User: The target is a DUF1659 domain-containing protein from Paenibacillus.

Target sequence: MKTIYENYRGFKIHKDDSTYKAIQADQIMFAQSPLSEVLDSIDHYIDVTESTNTAHLTSTLPQN

Starting nanobody, numbered sequentially along the chain: EVQLLESGGGEVQPGGSLRLSCAASGFTGIILLMSWYRQAPGKQREWVSTIFGDGYINYAESVKGRFTISRDNAKNTLYLQMSSLRAEDTAVYYCATIILDLEDPLGTLQNYWGQGTLVTVKP

Folding the sequences together gives this model.
């Protein structure tokens, strides 16, 4: 098991044999190959969770 | 309260197929993503597949080409079609989701898990 990234957008990425595992809070969130697929999954996860949360907060805050 | 109810588990021969379902209810928010995980006895819980609210889908390398994730938005039900099953697929399968709760004024993302459904592939 080899660490590829200690911190890619909040994820630690390990290589285990030929599979790349993205870990957040000690849980394996994605396990894919090649590395670019894991990075794409992380990027998409962050885009979806940040984009949706920001839109919700804007719609519920006073507009001044 | 939010509930995730898995079903469809059972015993199957190697090379067989099963379809798992996960019905989500009791939420007042936006489902950002839904995932399947599995845990075999004595092993760490393993991610299987995720479908995102915008329709993006990914799979663990170990199940690519054999498993298909899908979602029925009208029923808020997640599916996992499993085919070409192997002994190493034997596990308790869990449904999980991340929801933006619209009744939470802080907009905190909430993580929910089902109780699990057992899939046994006979040796």
């Amino acid at each position: 098991m080899k660490t590829i990234y200690e911190n890619y957008r909040g994820f630690k990425i390990h290589k285990d044999d030929s599979t790349y595992k993205a870990i957040q809070a000690d849980q394996i969130m994605f396990a894919q190959s090649p590395l670019s697929e894991v990075l794409d999954s992380i990027d998409h996860y962050i885009d979806v969770t940040e984009s949706t949360n920001t839109a919700h907060l804007t719609s519920t805050l006073p507009q001044n | 309260e939010v509930q995730l109810l898995e079903s469809g588990g059972g015993e199957v021969q190697p090379g067989g197929s099963l379809r798992l379902s996960c019905a989500a209810s009791g939420f007042t928010g936006i489902i950002l993503l839904m995932s399947w995980y599995r845990q075999a006895p004595g092993k760490q819980r393993e991610w299987v597949s995720t479908i995102f609210g915008d329709g993006y889908i990914n799979y663990a390398e170990s199940v690519k080409g054999r498993f298909t994730i899908s979602r029925d938005n009208a029923k808020n039900t997640l599916y996992l079609q499993m085919s070409s099953l192997r002994a190493e697929d034997t596990a308790v399968y869990y449904c999980a989701t991340i929801i933006l709760d619209l009744e939470d004024p802080l907009g905190t993302l909430q993580n929910y898990w089902g109780q699990g459904t057992l899939v046994t592939v006979k040796p």

Model: Every structure and binding outcome discussed here is computed rather than measured.

User: Where does the Y56R variant land relative to the starting design, our template?

Model: On par in predicted binding, so the template stays. In the binder's CDR2, Tyr56 lies against His44 on the target's helix, and arginine keeps that contact, which suggests an aromatic ring is optional here.

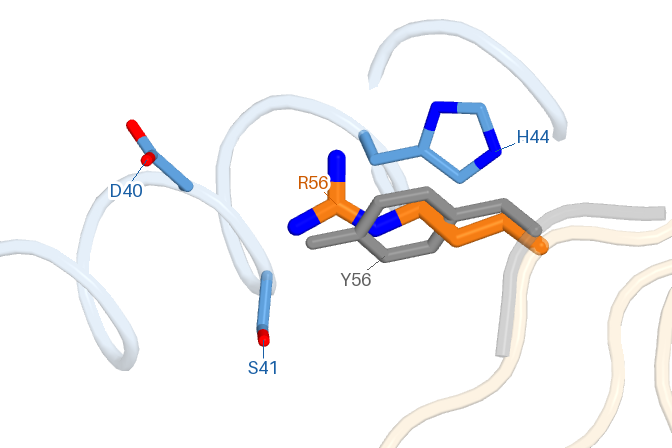
Y56R beside target Asp40, Ser41 and His44, with the old side chain gray, the new one orange and target residues blue. Only one of the repeated predictions is pictured each time, with dashes for its possible hydrogen bonds; the discussion ignores those that don't recur across predictions.

User: Does N58F damage binding?

Model: It doesn't; predicted binding is stable. Asn58 in CDR2 touches target Phe30 and hydrogen-bonds to Ser41. Phenylalanine instead rests against target Ser41 and His44, apparently an even trade, and is not kept.

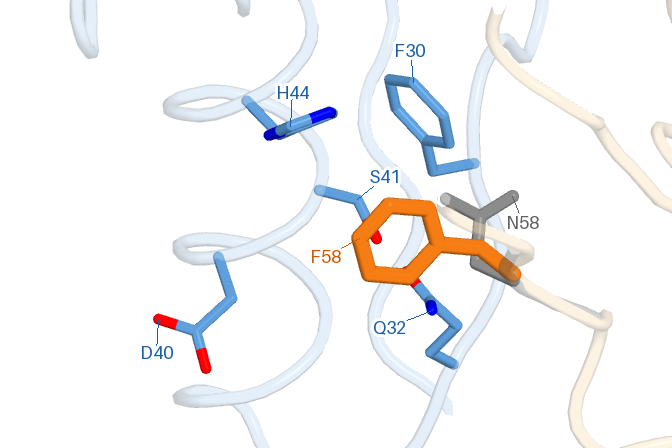
N58F with target Phe30, Ser41 and His44.

User: In which direction do F52Y, Y56R and L102F together push binding?

Model: Sharply downward in the prediction, so the template stands. Beforehand, binder Phe52 sits among target Phe30, His44 and Tyr45, while binder Tyr56 and Leu102 meet target His44 and His56, respectively. The variant cannot be placed reliably on the target, so no contacts show which change is responsible.

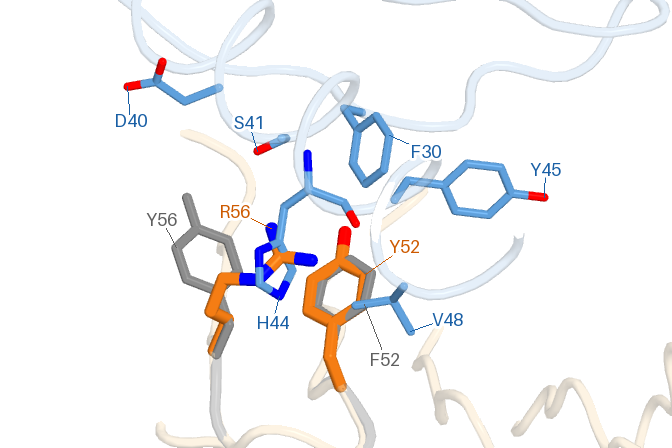
F52Y and Y56R laid onto the template's pose, near target Phe30, His44 and Tyr45.

User: Which binds more tightly, the L102D variant or the template?

Model: Neither; their predictions look equivalent. Leu102 in CDR3 leans on target His56, whereas aspartate only grazes it, so that contact seems to contribute little. Leucine stays.

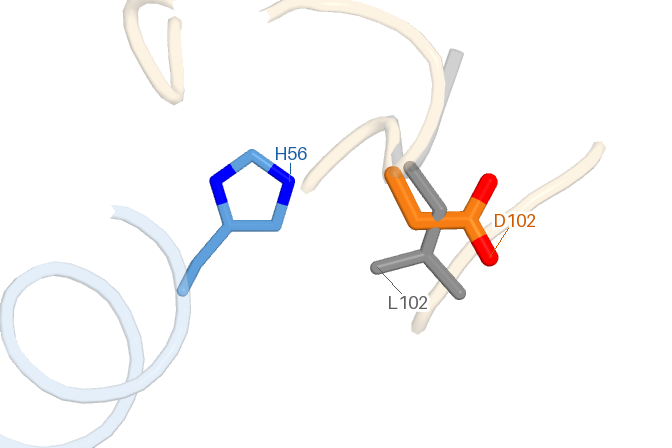
L102D beside target His56.

User: Does the variant with Y56E, L102V and L109V bind more tightly than the template?

Model: No, it is predicted to bind just as tightly and is set aside. Binder Glu56 still meets target His44, but the shorter CDR3 valines lose the leucines' contacts with target His56 and Thr49. Elsewhere, binder Ile30 leaves target Thr52, and framework Gln44 reaches target Ile28. The losses may be minor or offset.

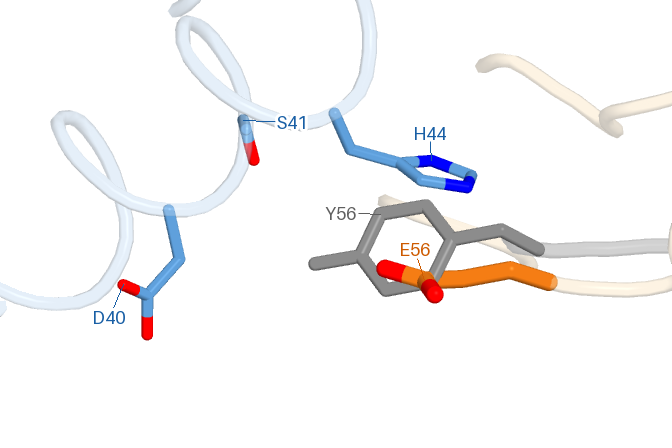
Y56E with target Asp40, Ser41 and His44.

User: Evaluate the effect of L100R on affinity.

Model: Predicted affinity increases, and this variant becomes the template. Leu100 in CDR3 rests against target Thr52 and His56, whereas arginine hydrogen-bonds to the target backbone at Thr49 and Ser51. A long hydrogen-bond donor plausibly suits exposed carbonyls near the helix's end. The pose also shifts, bringing binder Phe27 to target Pro62 and binder Ile30 to target Thr54, so the gain may not be wholly local.

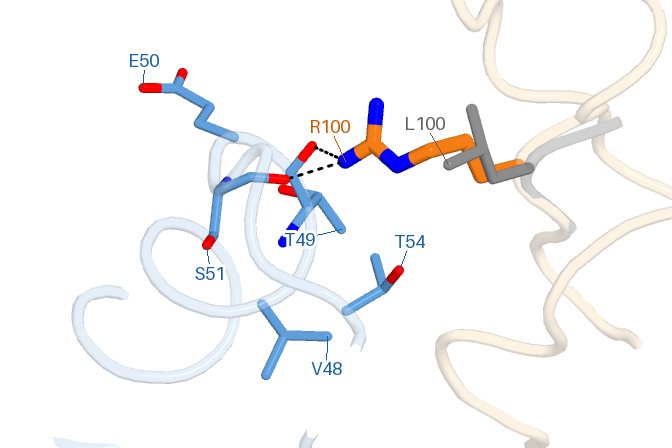
L100R near target Thr49, Glu50 and Ser51, with the old binder laid onto the new pose.

User: Where does a variant with F27W, L32W and F52Y land?

Model: Far below the template in predicted binding, so it is dropped. In the template's CDR1, Phe27 touches target Leu61 and Pro62, and Leu32 touches target Thr49. Binder Phe52 nestles among target Phe30, His44, Tyr45 and Val48. All three replacements add bulk and might crowd the interface, but the variant has no dependable bound model to confirm this.

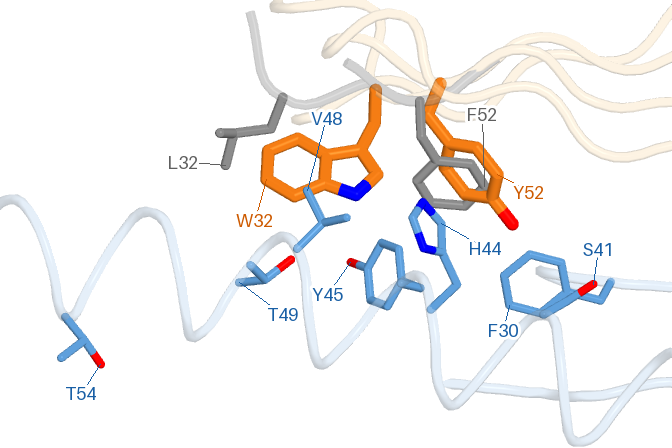
F52Y and L32W with target Phe30, His44, Tyr45, Val48 and Thr49.

User: Assess whether Y56F damages binding.

Model: It doesn't; modelled binding holds steady. Phenylalanine lies against target His44 as tyrosine does, so the hydroxyl appears dispensable. The template keeps Tyr56.

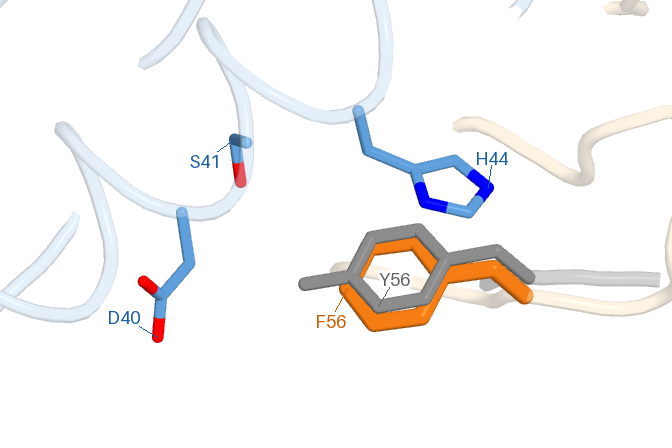
Y56F beside target Asp40, Ser41 and His44.

User: Which way does F27P push binding?

Model: Nowhere; the prediction stays put, as does the template. Binder Phe27 contacts target Leu61 and Pro62, while proline merely brushes Leu61. Gripping the target's tail from here seems to matter little.

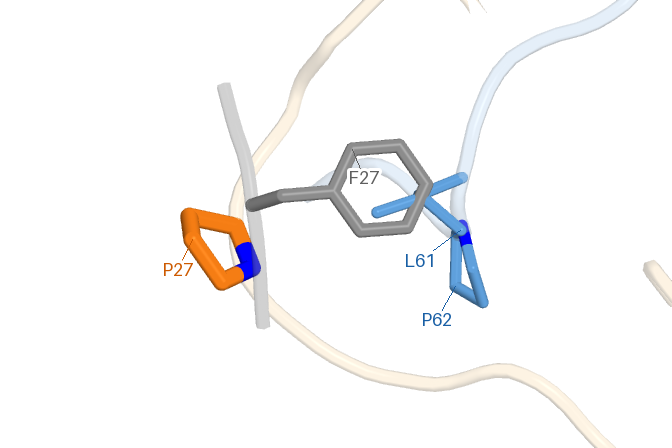
F27P with target Leu61 and Pro62.

User: Compare the G26N variant with the template: which binds more tightly?

Model: Neither, by prediction. Gly26 in CDR1 only skims target Pro62 and Asn64, and asparagine finds no lasting partner, as fits a peripheral position. The change is not adopted.

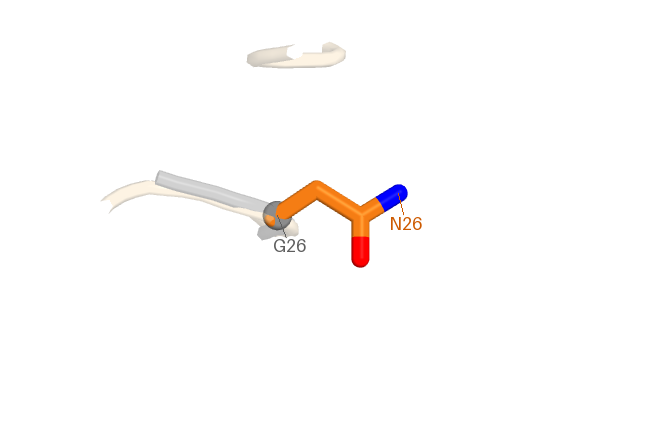
G26N, with the old binder laid onto the new pose and no target residue close enough to draw.

User: Does the N58V variant bind more tightly than the template?

Model: Yes, it is predicted to, and it becomes the template, carrying Arg100 along. Valine gives up asparagine's hydrogen bond to target Ser41 but stays against target Phe30. A compact nonpolar side chain may suit that ring and cost less to remove from water. Hydrophobicity alone seems insufficient, since the larger phenylalanine brings no gain in the starting design.

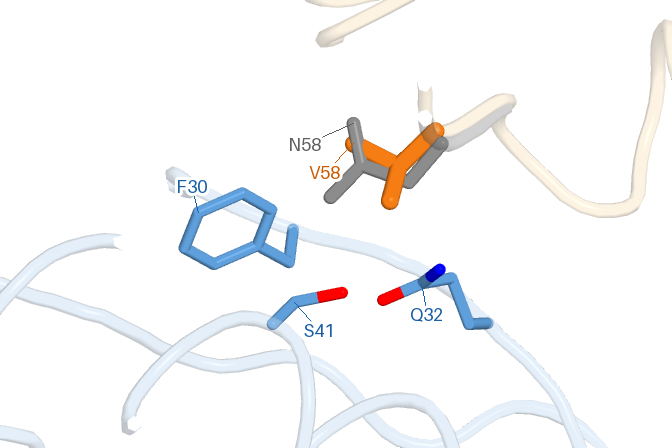
N58V with target Phe30, Gln32 and Ser41.

User: Evaluate the effect of G53S on affinity.

Model: There is no discernible effect on computed affinity. Gly53 in CDR2 hydrogen-bonds through its backbone to target Thr58, whereas serine just brushes target Val48. The pose shifts, and framework Trp47 gains a hydrogen bond to the backbone of target Met29, perhaps compensating. Glycine stays.

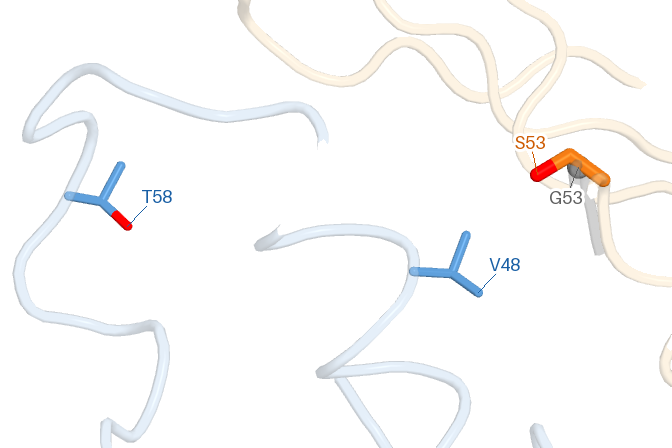
G53S with target Val48 and Thr58.

User: Where do G29Y, V58S and Y59R together land relative to the template?

Model: Level with it in predicted binding, so none carries forward. Binder position 29 has no stable contact either way, and position 59 stays at the fringe of target Ala31 and Gln32. Ser58 swaps valine's contact with target Phe30 for a hydrogen bond to Ser41, while binder Lys64 gains one to the backbone of target Ser33. A small polar residue can evidently serve at 58 too, at least in this company.

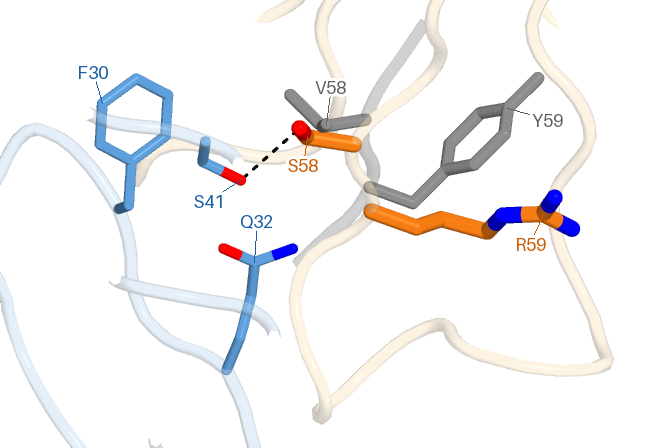
V58S and Y59R near target Phe30, Gln32 and Ser41.

User: Does F52Y alone damage binding?

Model: It doesn't; predicted binding is stable, and the template is unchanged. Tyrosine keeps the contacts with target His44, Tyr45 and Val48, although both it and binder Val58 lose target Phe30. The two steep drops involving F52Y may therefore reflect the accompanying changes, the combinations or the different templates.

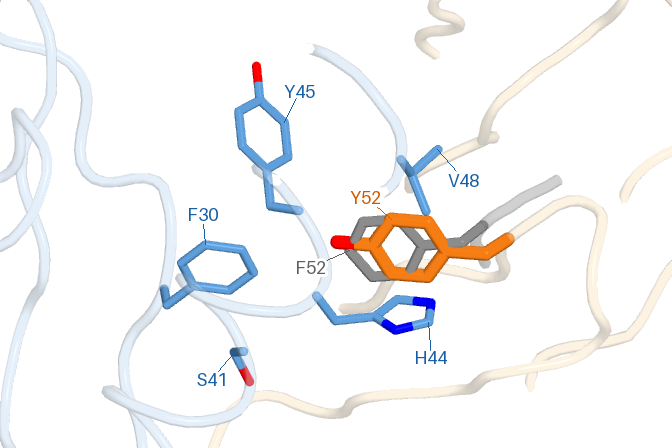
F52Y among target Phe30, His44, Tyr45 and Val48.

User: In which direction does I31L push binding?

Model: Neither way in the prediction, so isoleucine stays. Ile31 in CDR1 touches target Leu61, and leucine lets go, while framework Gln44 picks up target Ile28. Again, a contact with the target's tail looks expendable.

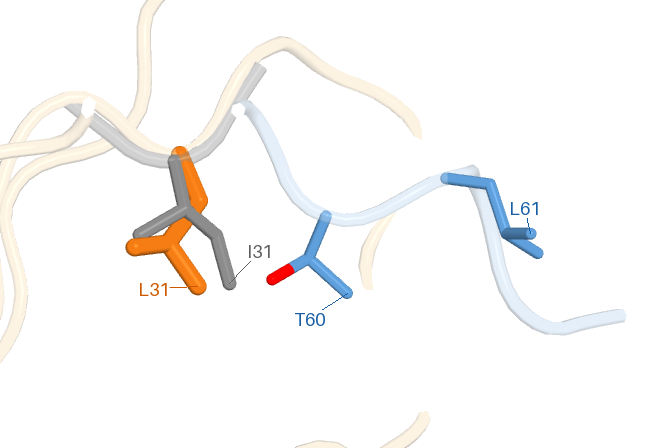
I31L beside target Thr60 and Leu61.

User: Which binds more tightly, the template or a variant with G26H, F27M and L32I?

Model: The variant, by a large predicted margin, and it becomes the template. Binder Leu32 touches target Val48 and Thr49, while Ile32 also reaches Tyr45 and Thr52, spanning successive helical turns. Neither His26 nor Met27 holds on to the target, so Phe27's contact with target Leu61 is gone.

The pose shifts as well. Binder Ile30 meets target Thr52, and framework Tyr37 hydrogen-bonds to target Gln27 and the backbone of Ile28. Meanwhile, binder Glu61 loses its backbone bond to target Ala31, and binder Ile98 leaves target Tyr45. Isoleucine's branching at 32 may fit the helix better, but the three changes come together, so none can take the credit alone.

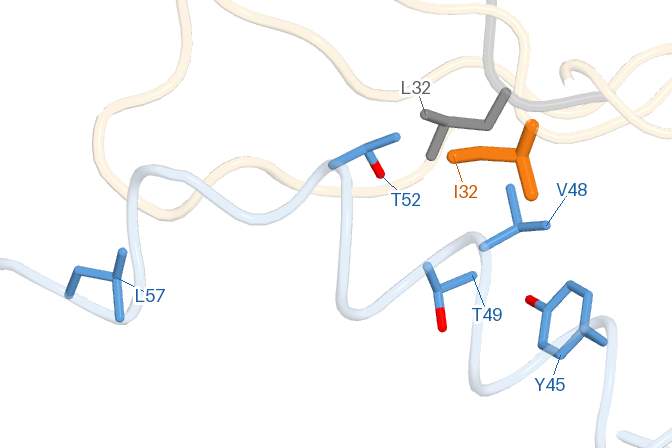
L32I with target Tyr45, Val48, Thr49 and Thr52.

User: Which design is best overall, and what does this target want from a binder?

Model: The best carries G26H, F27M, L32I, N58V and L100R. It has a confidently modelled interface and is predicted to bind far better than the start.

Its sequence: EVQLLESGGGEVQPGGSLRLSCAASHMTGIIILMSWYRQAPGKQREWVSTIFGDGYIVYAESVKGRFTISRDNAKNTLYLQMSSLRAEDTAVYYCATIIRDLEDPLGTLQNYWGQGTLVTVKP

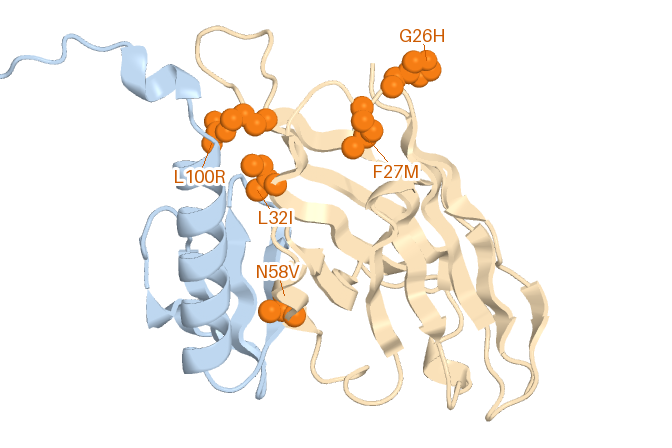
The final complex, with the target pale blue, the binder pale orange and side chains that differ from the start as orange spheres.

The predictions favor hydrophobic coverage of the target's helix from His44 to Thr52, supplied by binder Ile30, Ile32, Leu33 and an aromatic ring at 52. Near the helix's end, they prefer arginine to leucine at binder position 100, where it finally hydrogen-bonds to target Thr49 and Thr52.

Along the target's strand, they favor a compact residue such as valine at binder position 58, beside target Phe30. Framework Trp47 covers target Met29 through Gln32, and framework Tyr37 adds hydrogen bonds. Binder Asp54 hydrogen-bonds to target His44, and binder Lys64 forms a salt bridge with target Glu37, though no variant tests these four binder residues.

Binder position 56 tolerates aromatic or charged side chains, and contacts with target His56, Leu61 and Pro62 appear to offer little. The predictions argue against enlarging several interface residues at once, particularly in combinations that include tyrosine at binder position 52.